# Nanobody changes against a Rieske iron-sulfur domain

The target was a Rieske (2Fe-2S) iron-sulfur domain protein from Methanosarcinales.

Target sequence: MDIKGVQVISAGSWVYVMDEKDLKEESPVSVSVNRTSIMLVKKSGKIYAVSNKCAHMECPLSRGTLDGYTIKCPCHDWIFDIRTGEFLVAKEIKIPVFRCMVSNQKIMIDMEGVKL

Starting nanobody, numbered sequentially along the chain: EVQLQASGGGLVQAGGSLRLSCAASGRLSSSSFMAWFRQAPGKEREFVTAIRLSSDSTSYTDSVKGRFTISRDNAKNTVYLEMNSLKPEDTAVYYCATFDVSGYSTIYPDDDEVYWGQGTQVTVSS

Backbone model:
């Protein structure tokens, strides 16, 4: 029995992660939410949130190379679409994608949004 | 097209309670949230709480956790906000909203993806 089960409930769907002003255009960052590492990318005024773990060997995607709407893993060059989470070579391989909302300059992530 | 009708605001003493209601007419998808936002004088509209229609999972901004509870009545397509232990800082116009999350683009409150009800004033006197 986890005495801290209340924290999981309070983390709910929409969880604040960082202020929008601190996320620079085309500069990926990582955040940790409920023990999940998530990459945030601002591109053309929109914010995308995907799992920060590359599907191959779990290397941190936030240390990779952003080109357009794709992120290249720094370890073995696997490339994912940041909008869909799809691996470009075999689209049945996906990383989780999370929906974002911005309110009062705060970025929030829907932690229950995608369950791949 | 969705229309939202919020009600239940009023004047209350600090420490008191209020219950807000938001009734939706029209079609709401299972991938939607119903939410409450608030706007205090001179401030931007801010997220307060939301409930996911598919699962009833909830989320709350930190300043209201433990004091506010969102719930809904599926048969009436209505959400409620129970506000307890009210503080003067809770004084604001409260807005009901709904938005769909099946896409992947960022949701901003001023986007046309968000449907808003008319606001209801909550005033908490000290």
């Amino acid at each position: 029995m986890d005495i801290k089960g209340v924290q999981v409930i309070s983390a709910g769907s929409w969880v604040y992660v960082m202020d929008e002003k601190d996320l620079k255009e085309e500069s990926p960052v990582s955040v940790s939410v409920n023990r999940t590492s998530i990459m945030l990318v601002k591109k053309s005024g929109k914010i995308y949130a995907v799992s920060n773990k590359c599907a191959h060997m779990e290397c941190p995607l936030s240390r990779g190379t952003l080109d357009g709407y794709t992120i290249k893993c720094p370890c073995h060059d696997w490339i994912f679409d940041i909008r869909t989470g799809e691996f470009l070579v075999a689209k049945e391989i996906k990383i989780p994608v999370f929906r974002c909302m911005v309110s009062n300059q705060k970025i929030m992530i829907d932690m229950e949004g995608v369950k791949l | 097209e969705v229309q939202l009708q919020a009600s239940g605001g009023g004047l209350v003493q600090a420490g008191g309670s209020l219950r807000l209601s938001c009734a939706a007419s029209g079609r709401l998808s299972s991938s939607s949230f119903m939410a409450w936002f608030r706007q205090a004088p001179g401030k931007e509209r801010e997220f307060v709480t939301a409930i996911r229609l598919s699962s009833d999972s909830t989320s709350y901004t930190d300043s209201v956790k433990g004091r506010f509870t969102i719930s809904r009545d599926n048969a009436k397509n209505t959400v409620y906000l129970e506000m307890n232990s009210l503080k003067p800082e809770d004084t604001a116009v409260y807005y009901c909203a709904t938005f769909d999350v099946s896409g992947y683009s960022t949701i901003y409150p001023d986007d046309d993806e968000v449907y808003w009800g008319q606001g209801t004033q909550v005033t908490v006197s000290s």

All structures and binding effects described here, however plausible, were computed rather than measured.

## CDR3 near target R99

The first trial, Y104G in the nanobody's CDR3, was predicted to be deleterious. The tyrosine had rested against target Y48 and R83, whereas glycine only grazed Y48 and R99. A new backbone hydrogen bond between binder T58 and target G12 apparently did not make up for the missing ring in this design.

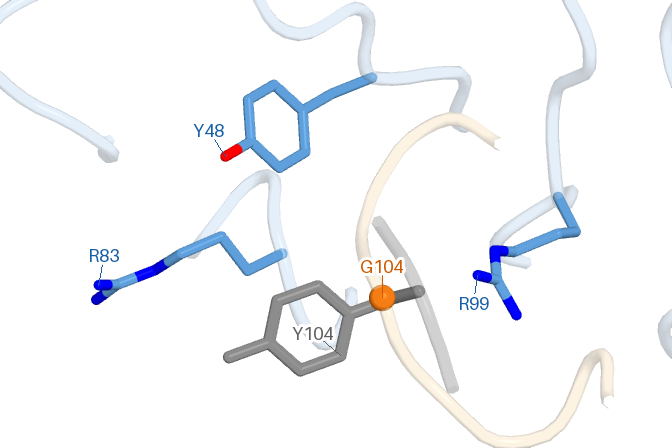
Y104G with target Y48, R83 and R99, showing the old side chain in gray, the new one in orange and target residues in blue. Throughout, dashed lines are the polar contacts of just the one model drawn; the text goes by what most predictions agree on, which may be fewer bonds.

Next door, G103Y produced a large predicted loss. Tyrosine kept the glycine's backbone hydrogen bond to target R99, but binder D100 lost its own, while binder F33 and F47 left target D110 and W14, respectively. In this setting, the added bulk may have disturbed how the nanobody sat.

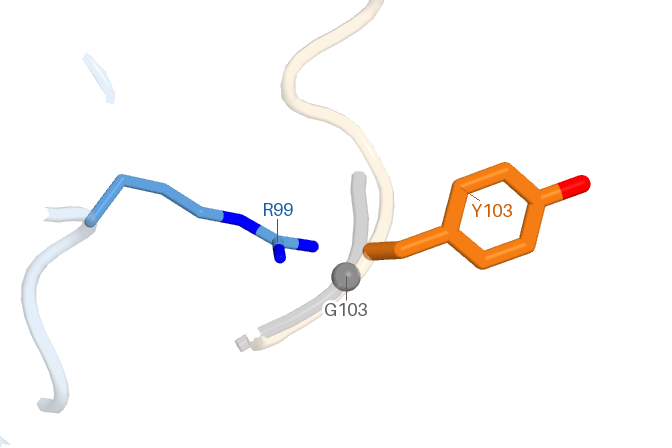
G103Y with target R99.

With D100W, also in CDR3, computed binding went down sharply. The aspartate had hydrogen-bonded to target R99 through its backbone. The variant could not be placed reliably, so the idea that a large indole distorted the loop remained a guess.

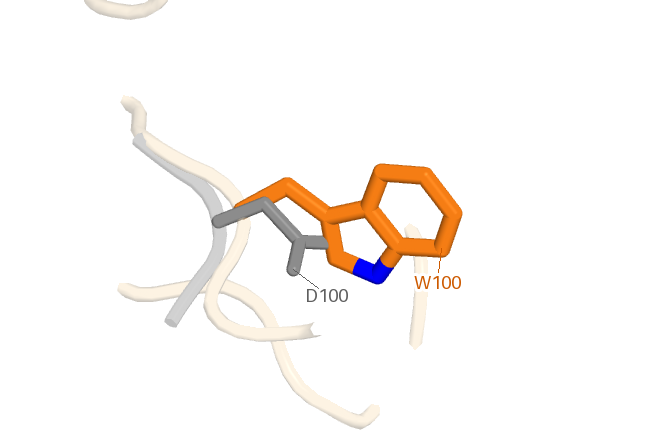
D100W, with no target residue near enough to be drawn.

## The surface around target W14 and M101

Pairing F33I in CDR1 with R52Y in CDR2 greatly reduced predicted binding. F33 had lain against target S13, W14 and D110, and R52 had formed salt bridges with target D110 and E112. The variant, whose position was uncertain, gave up both a broad ring and a complementary charge, so neither change could be blamed alone.

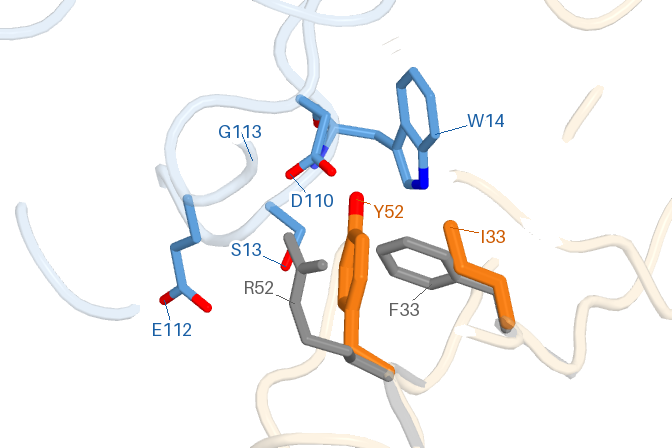
F33I and R52Y laid onto the earlier design's pose, with target S13, W14, D110, E112 and G113.

T106G in CDR3 was predicted to be strongly deleterious. Threonine had hydrogen-bonded to the backbone of target I47 and fitted against C100 and M101. No dependable model of the complex emerged, but glycine lacks the hydroxyl and methyl groups that presumably suited this spot.

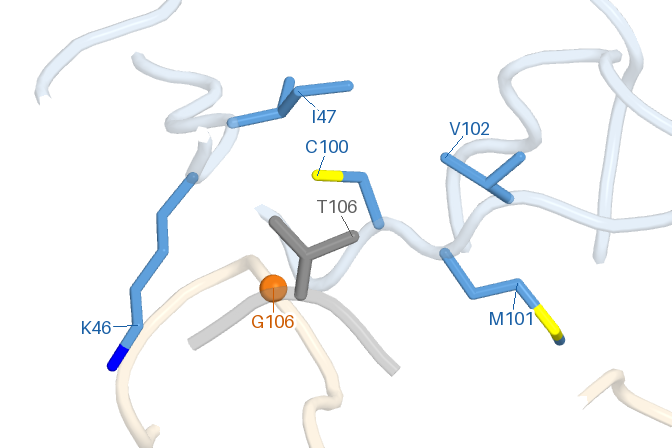
T106G with target K46, I47, C100, M101 and V102.

Another CDR3 change, V101M, brought a large predicted loss. Valine had nestled against target W14 and R99, with its backbone hydrogen-bonded to R99. The variant's placement was unresolved, though a long, flexible methionine may have fitted less well than a compact, branched side chain.

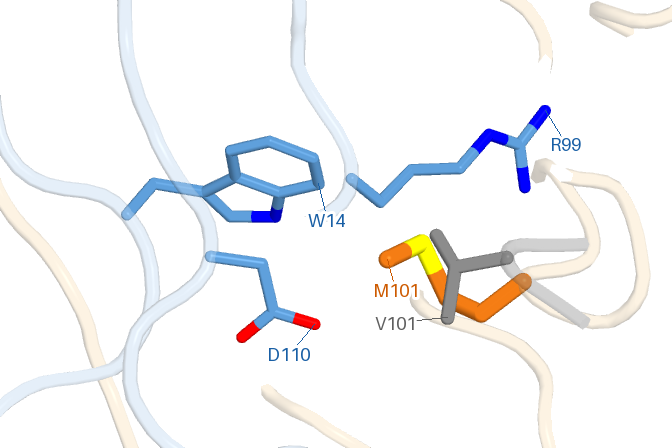
V101M with target W14, R99 and D110.

## CDR3 near target E20, and CDR2

Y108R in CDR3 improved predicted binding. Tyrosine had hydrogen-bonded to target E20, and arginine made a salt bridge there while preserving the hydrogen bond to the G45 backbone and the contact with V102. Charge pairing probably outweighed the nearby positive charge of target K42 and the loss of contacts from binder F33 to target D110 and binder D100 to target R99. This became the best design so far.

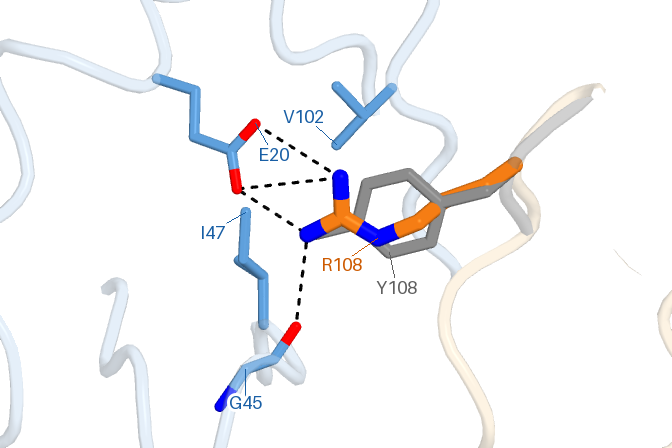
Y108R with target E20, G45, I47 and V102.

When S55N and S59V were added together in CDR2, computed binding fell steeply. S55 had only brushed target E112, but S59 had touched S13 and W14 and hydrogen-bonded to the W14 backbone. Losing that hydroxyl was a plausible cause, although the changes were not separated and the variant had no trustworthy pose.

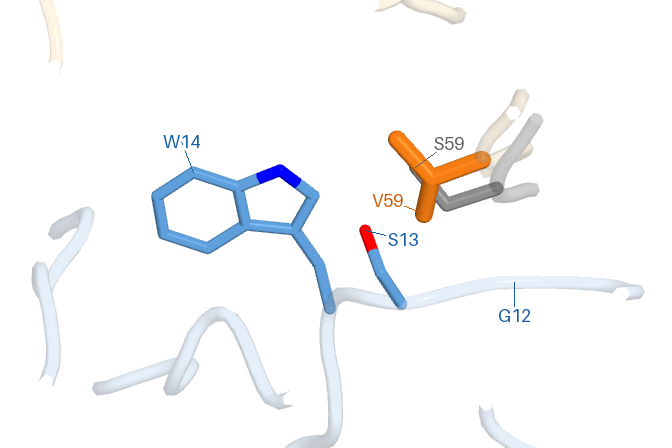
S59V with target G12, S13 and W14.

## CDR3 along the target strand

G103Q was predicted to be neutral and was not kept. Glycine's backbone hydrogen bond to target R99 disappeared, and glutamine found no lasting partner. Binder S105 gained a backbone hydrogen bond with target C100, perhaps offsetting the contacts that binder Y104 lost with target R83 and binder T106 lost with target C100 and M101.

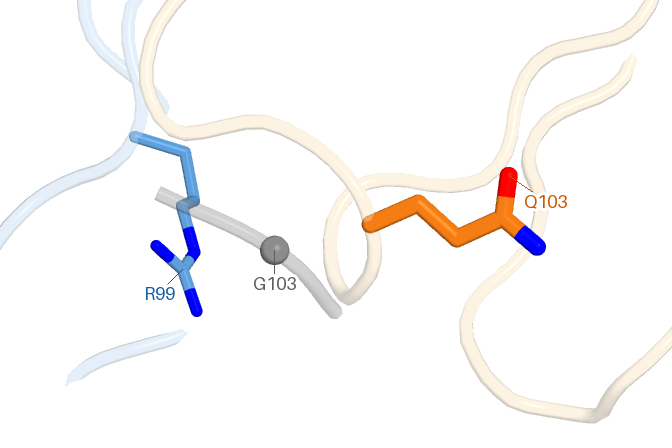
G103Q with target R99.

Predicted binding was much reduced by F99V. The phenylalanine had sat against target W14 and M101, a hydrophobic surface well suited to a ring. Valine was probably too short to cover it, though the variant could not be positioned with confidence.

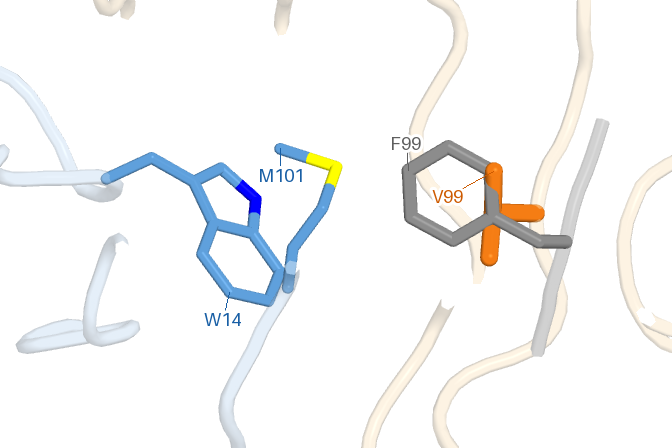
F99V with target W14 and M101.

S105T left predicted binding essentially unchanged and was set aside. Serine had scarcely reached target C100, and threonine merely skimmed R99 and C100, suggesting that the extra methyl mattered little. Binder R108 no longer lay close to target K42, while binder P109 lost contact with target S103.

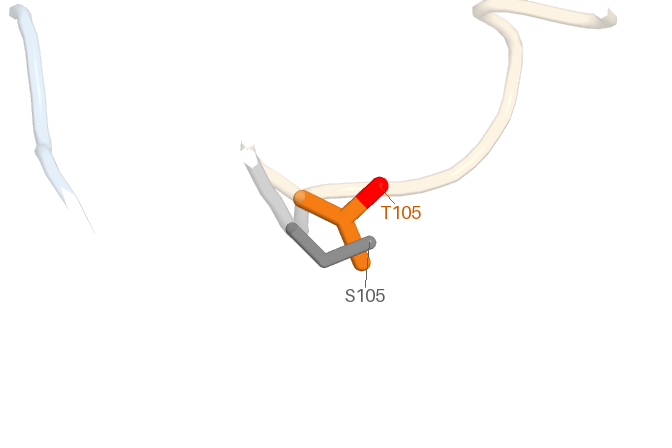
S105T, with no target residue close enough to be drawn.

G103Y, now tried with R108 present, gave a predicted gain. The backbone hydrogen bond to target R99 gave way to a glancing contact. Elsewhere, binder R52 bonded to the target G12 backbone and binder Y104 met target L116, while binder F33 left target S13 and binder S57 lost its hydrogen bonds to target S13 and E112.

These contacts did not clearly explain the gain. Only Y108R distinguished this trial from the earlier G103Y, so the tyrosine's effect seemed to depend on the rest of the loop. The best design so far now carried Y108R and G103Y.

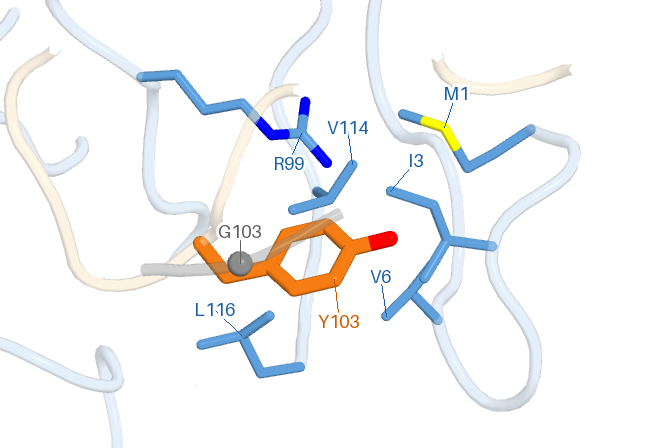
G103Y with the old binder laid onto the new pose, showing target M1, I3, V6, R99, V114 and L116.

## CDR2 and the middle of CDR3

Combining S57L in CDR2 with T106M in CDR3 was predicted to be highly deleterious. S57 had been at the fringe of target G12 and S13, whereas T106 still bonded to the I47 backbone and touched C100. Like glycine, methionine could not supply threonine's hydroxyl. That was a possible cause, but the pose was uncertain and S57L may have contributed.

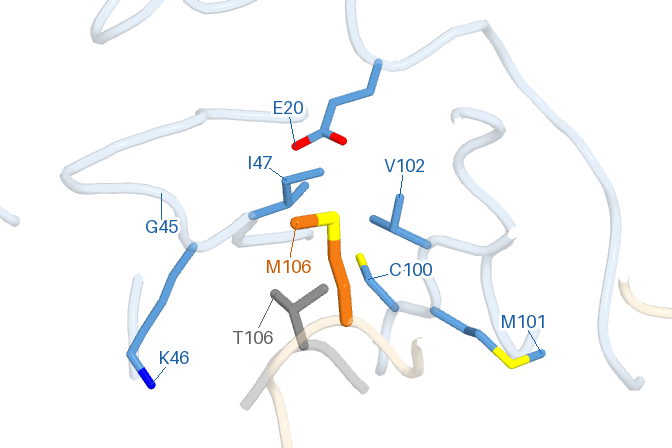
T106M laid onto the earlier design's pose, with target E20, G45, K46, I47, C100, M101 and V102.

With S55D in CDR2 and Y104G in CDR3, computed binding went up. S55 had had no stable partner, and aspartate sat near the like charge of target E112, hardly an obvious advantage. At binder position 104, tyrosine's contact with target L116 was replaced by a backbone hydrogen bond between glycine and target F98.

Binder Y103 gained a hydrogen bond to target E112, and binder S31 and F33 reached target R99, although framework residues E46 and F47 lost their links to target N104 and S103, respectively. Glycine, unfavorable in the first trial, may have let the loop settle now that Y103 was present, but neither change was tested alone here. Both joined the best design so far.

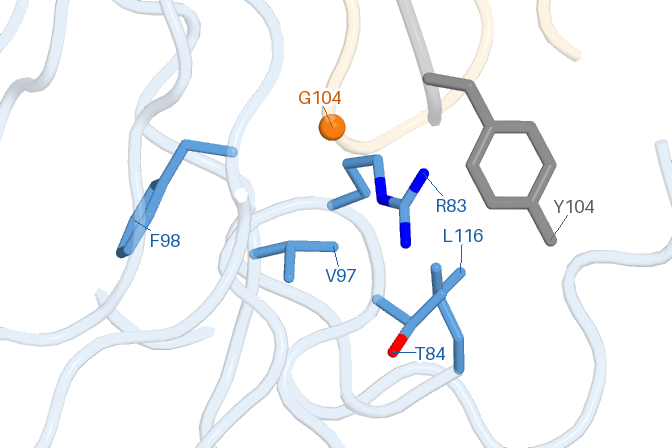
Y104G with target R83, T84, V97, F98 and L116.

G104D then led to a predicted loss and was dropped. Aspartate touched target R83, but the backbone bond to F98 vanished. Hydrogen bonds from binder V101, Y103 and S105 to target R99, E112 and C100, respectively, went too. New packing by binder Y103 and T106 apparently did not compensate, suggesting that this loop arrangement relied on glycine's flexibility.

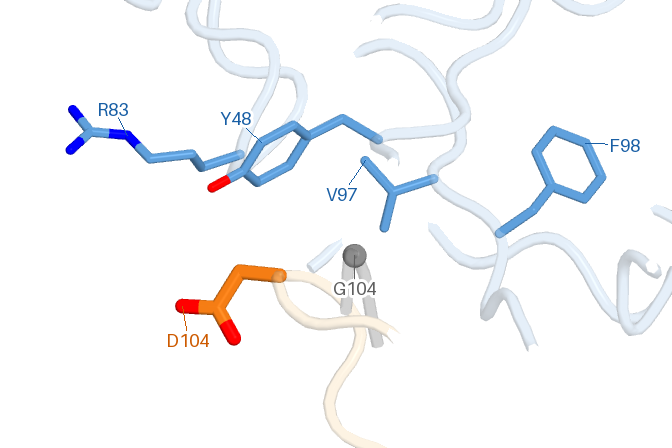
G104D with target Y48, R83, V97 and F98.

Y103N cut predicted binding severely. Tyrosine had hydrogen-bonded to target R99 and E112 and lain against them and V114, while asparagine barely reached R99. Binder S31 and F33 also lost hold of target R99, and F33 of target D110, although the framework links returned. In this arrangement, the ring and its far-reaching hydroxyl seemed to support the neighboring contacts.

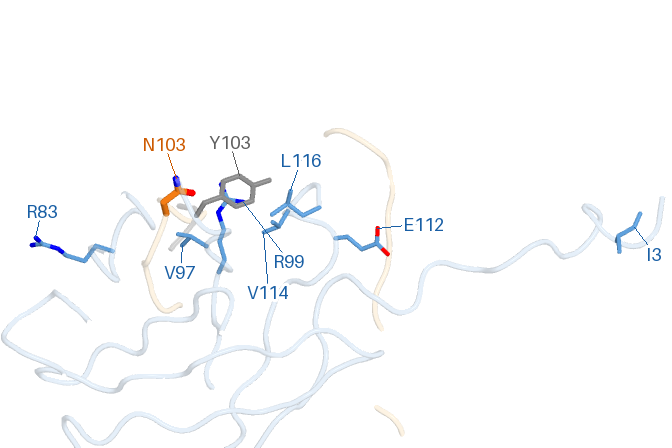
Y103N with target I3, R83, V97, R99, E112, V114 and L116.

## The whole interface

The best design overall carried S55D, G103Y, Y104G and Y108R. Its predicted binding was greatly improved over the start, and its interface was modelled with confidence.

Final nanobody: EVQLQASGGGLVQAGGSLRLSCAASGRLSSSSFMAWFRQAPGKEREFVTAIRLSDDSTSYTDSVKGRFTISRDNAKNTVYLEMNSLKPEDTAVYYCATFDVSYGSTIRPDDDEVYWGQGTQVTVSS

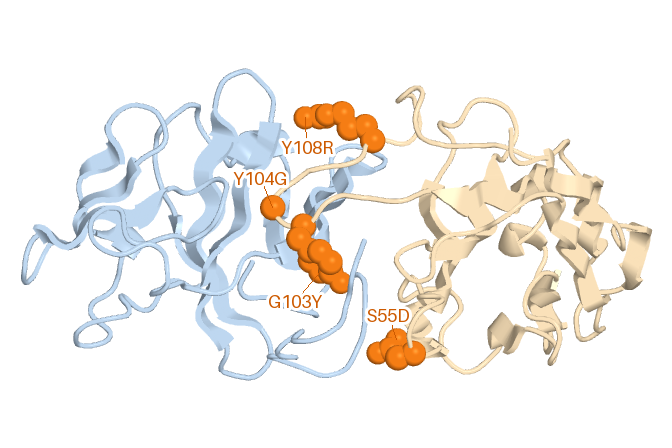
The final complex, with the target in pale blue, the binder in pale orange and the changed side chains as orange spheres.

The predictions favored a CDR3 whose backbone, at binder G104, S105 and I107, paired with the target strand at F98, C100 and V102. Along it, they favored a compact valine at binder position 101, threonine at 106 for the target I47 backbone, and arginine at 108 opposite target E20. Tyrosine at binder position 103, reaching target R99, E112 and V114, was favored with R108 present, and glycine beside it only in the later designs.

Binder aromatics F33, F47 and F99 covered target W14, with binder S59 alongside, and binder R52 paired with target D110 and E112. Of these, only F99 was tested alone, and the value of binder D55 remained unclear.

The predictions argued against shrinking binder F99 or the established Y103, removing the T106 hydroxyl, or introducing tryptophan at 100, methionine at 101 or aspartate at 104. They also favored judging binder positions 103 and 104 in the context of the whole design, since the same change could be a predicted loss in one setting and part of a predicted gain in another.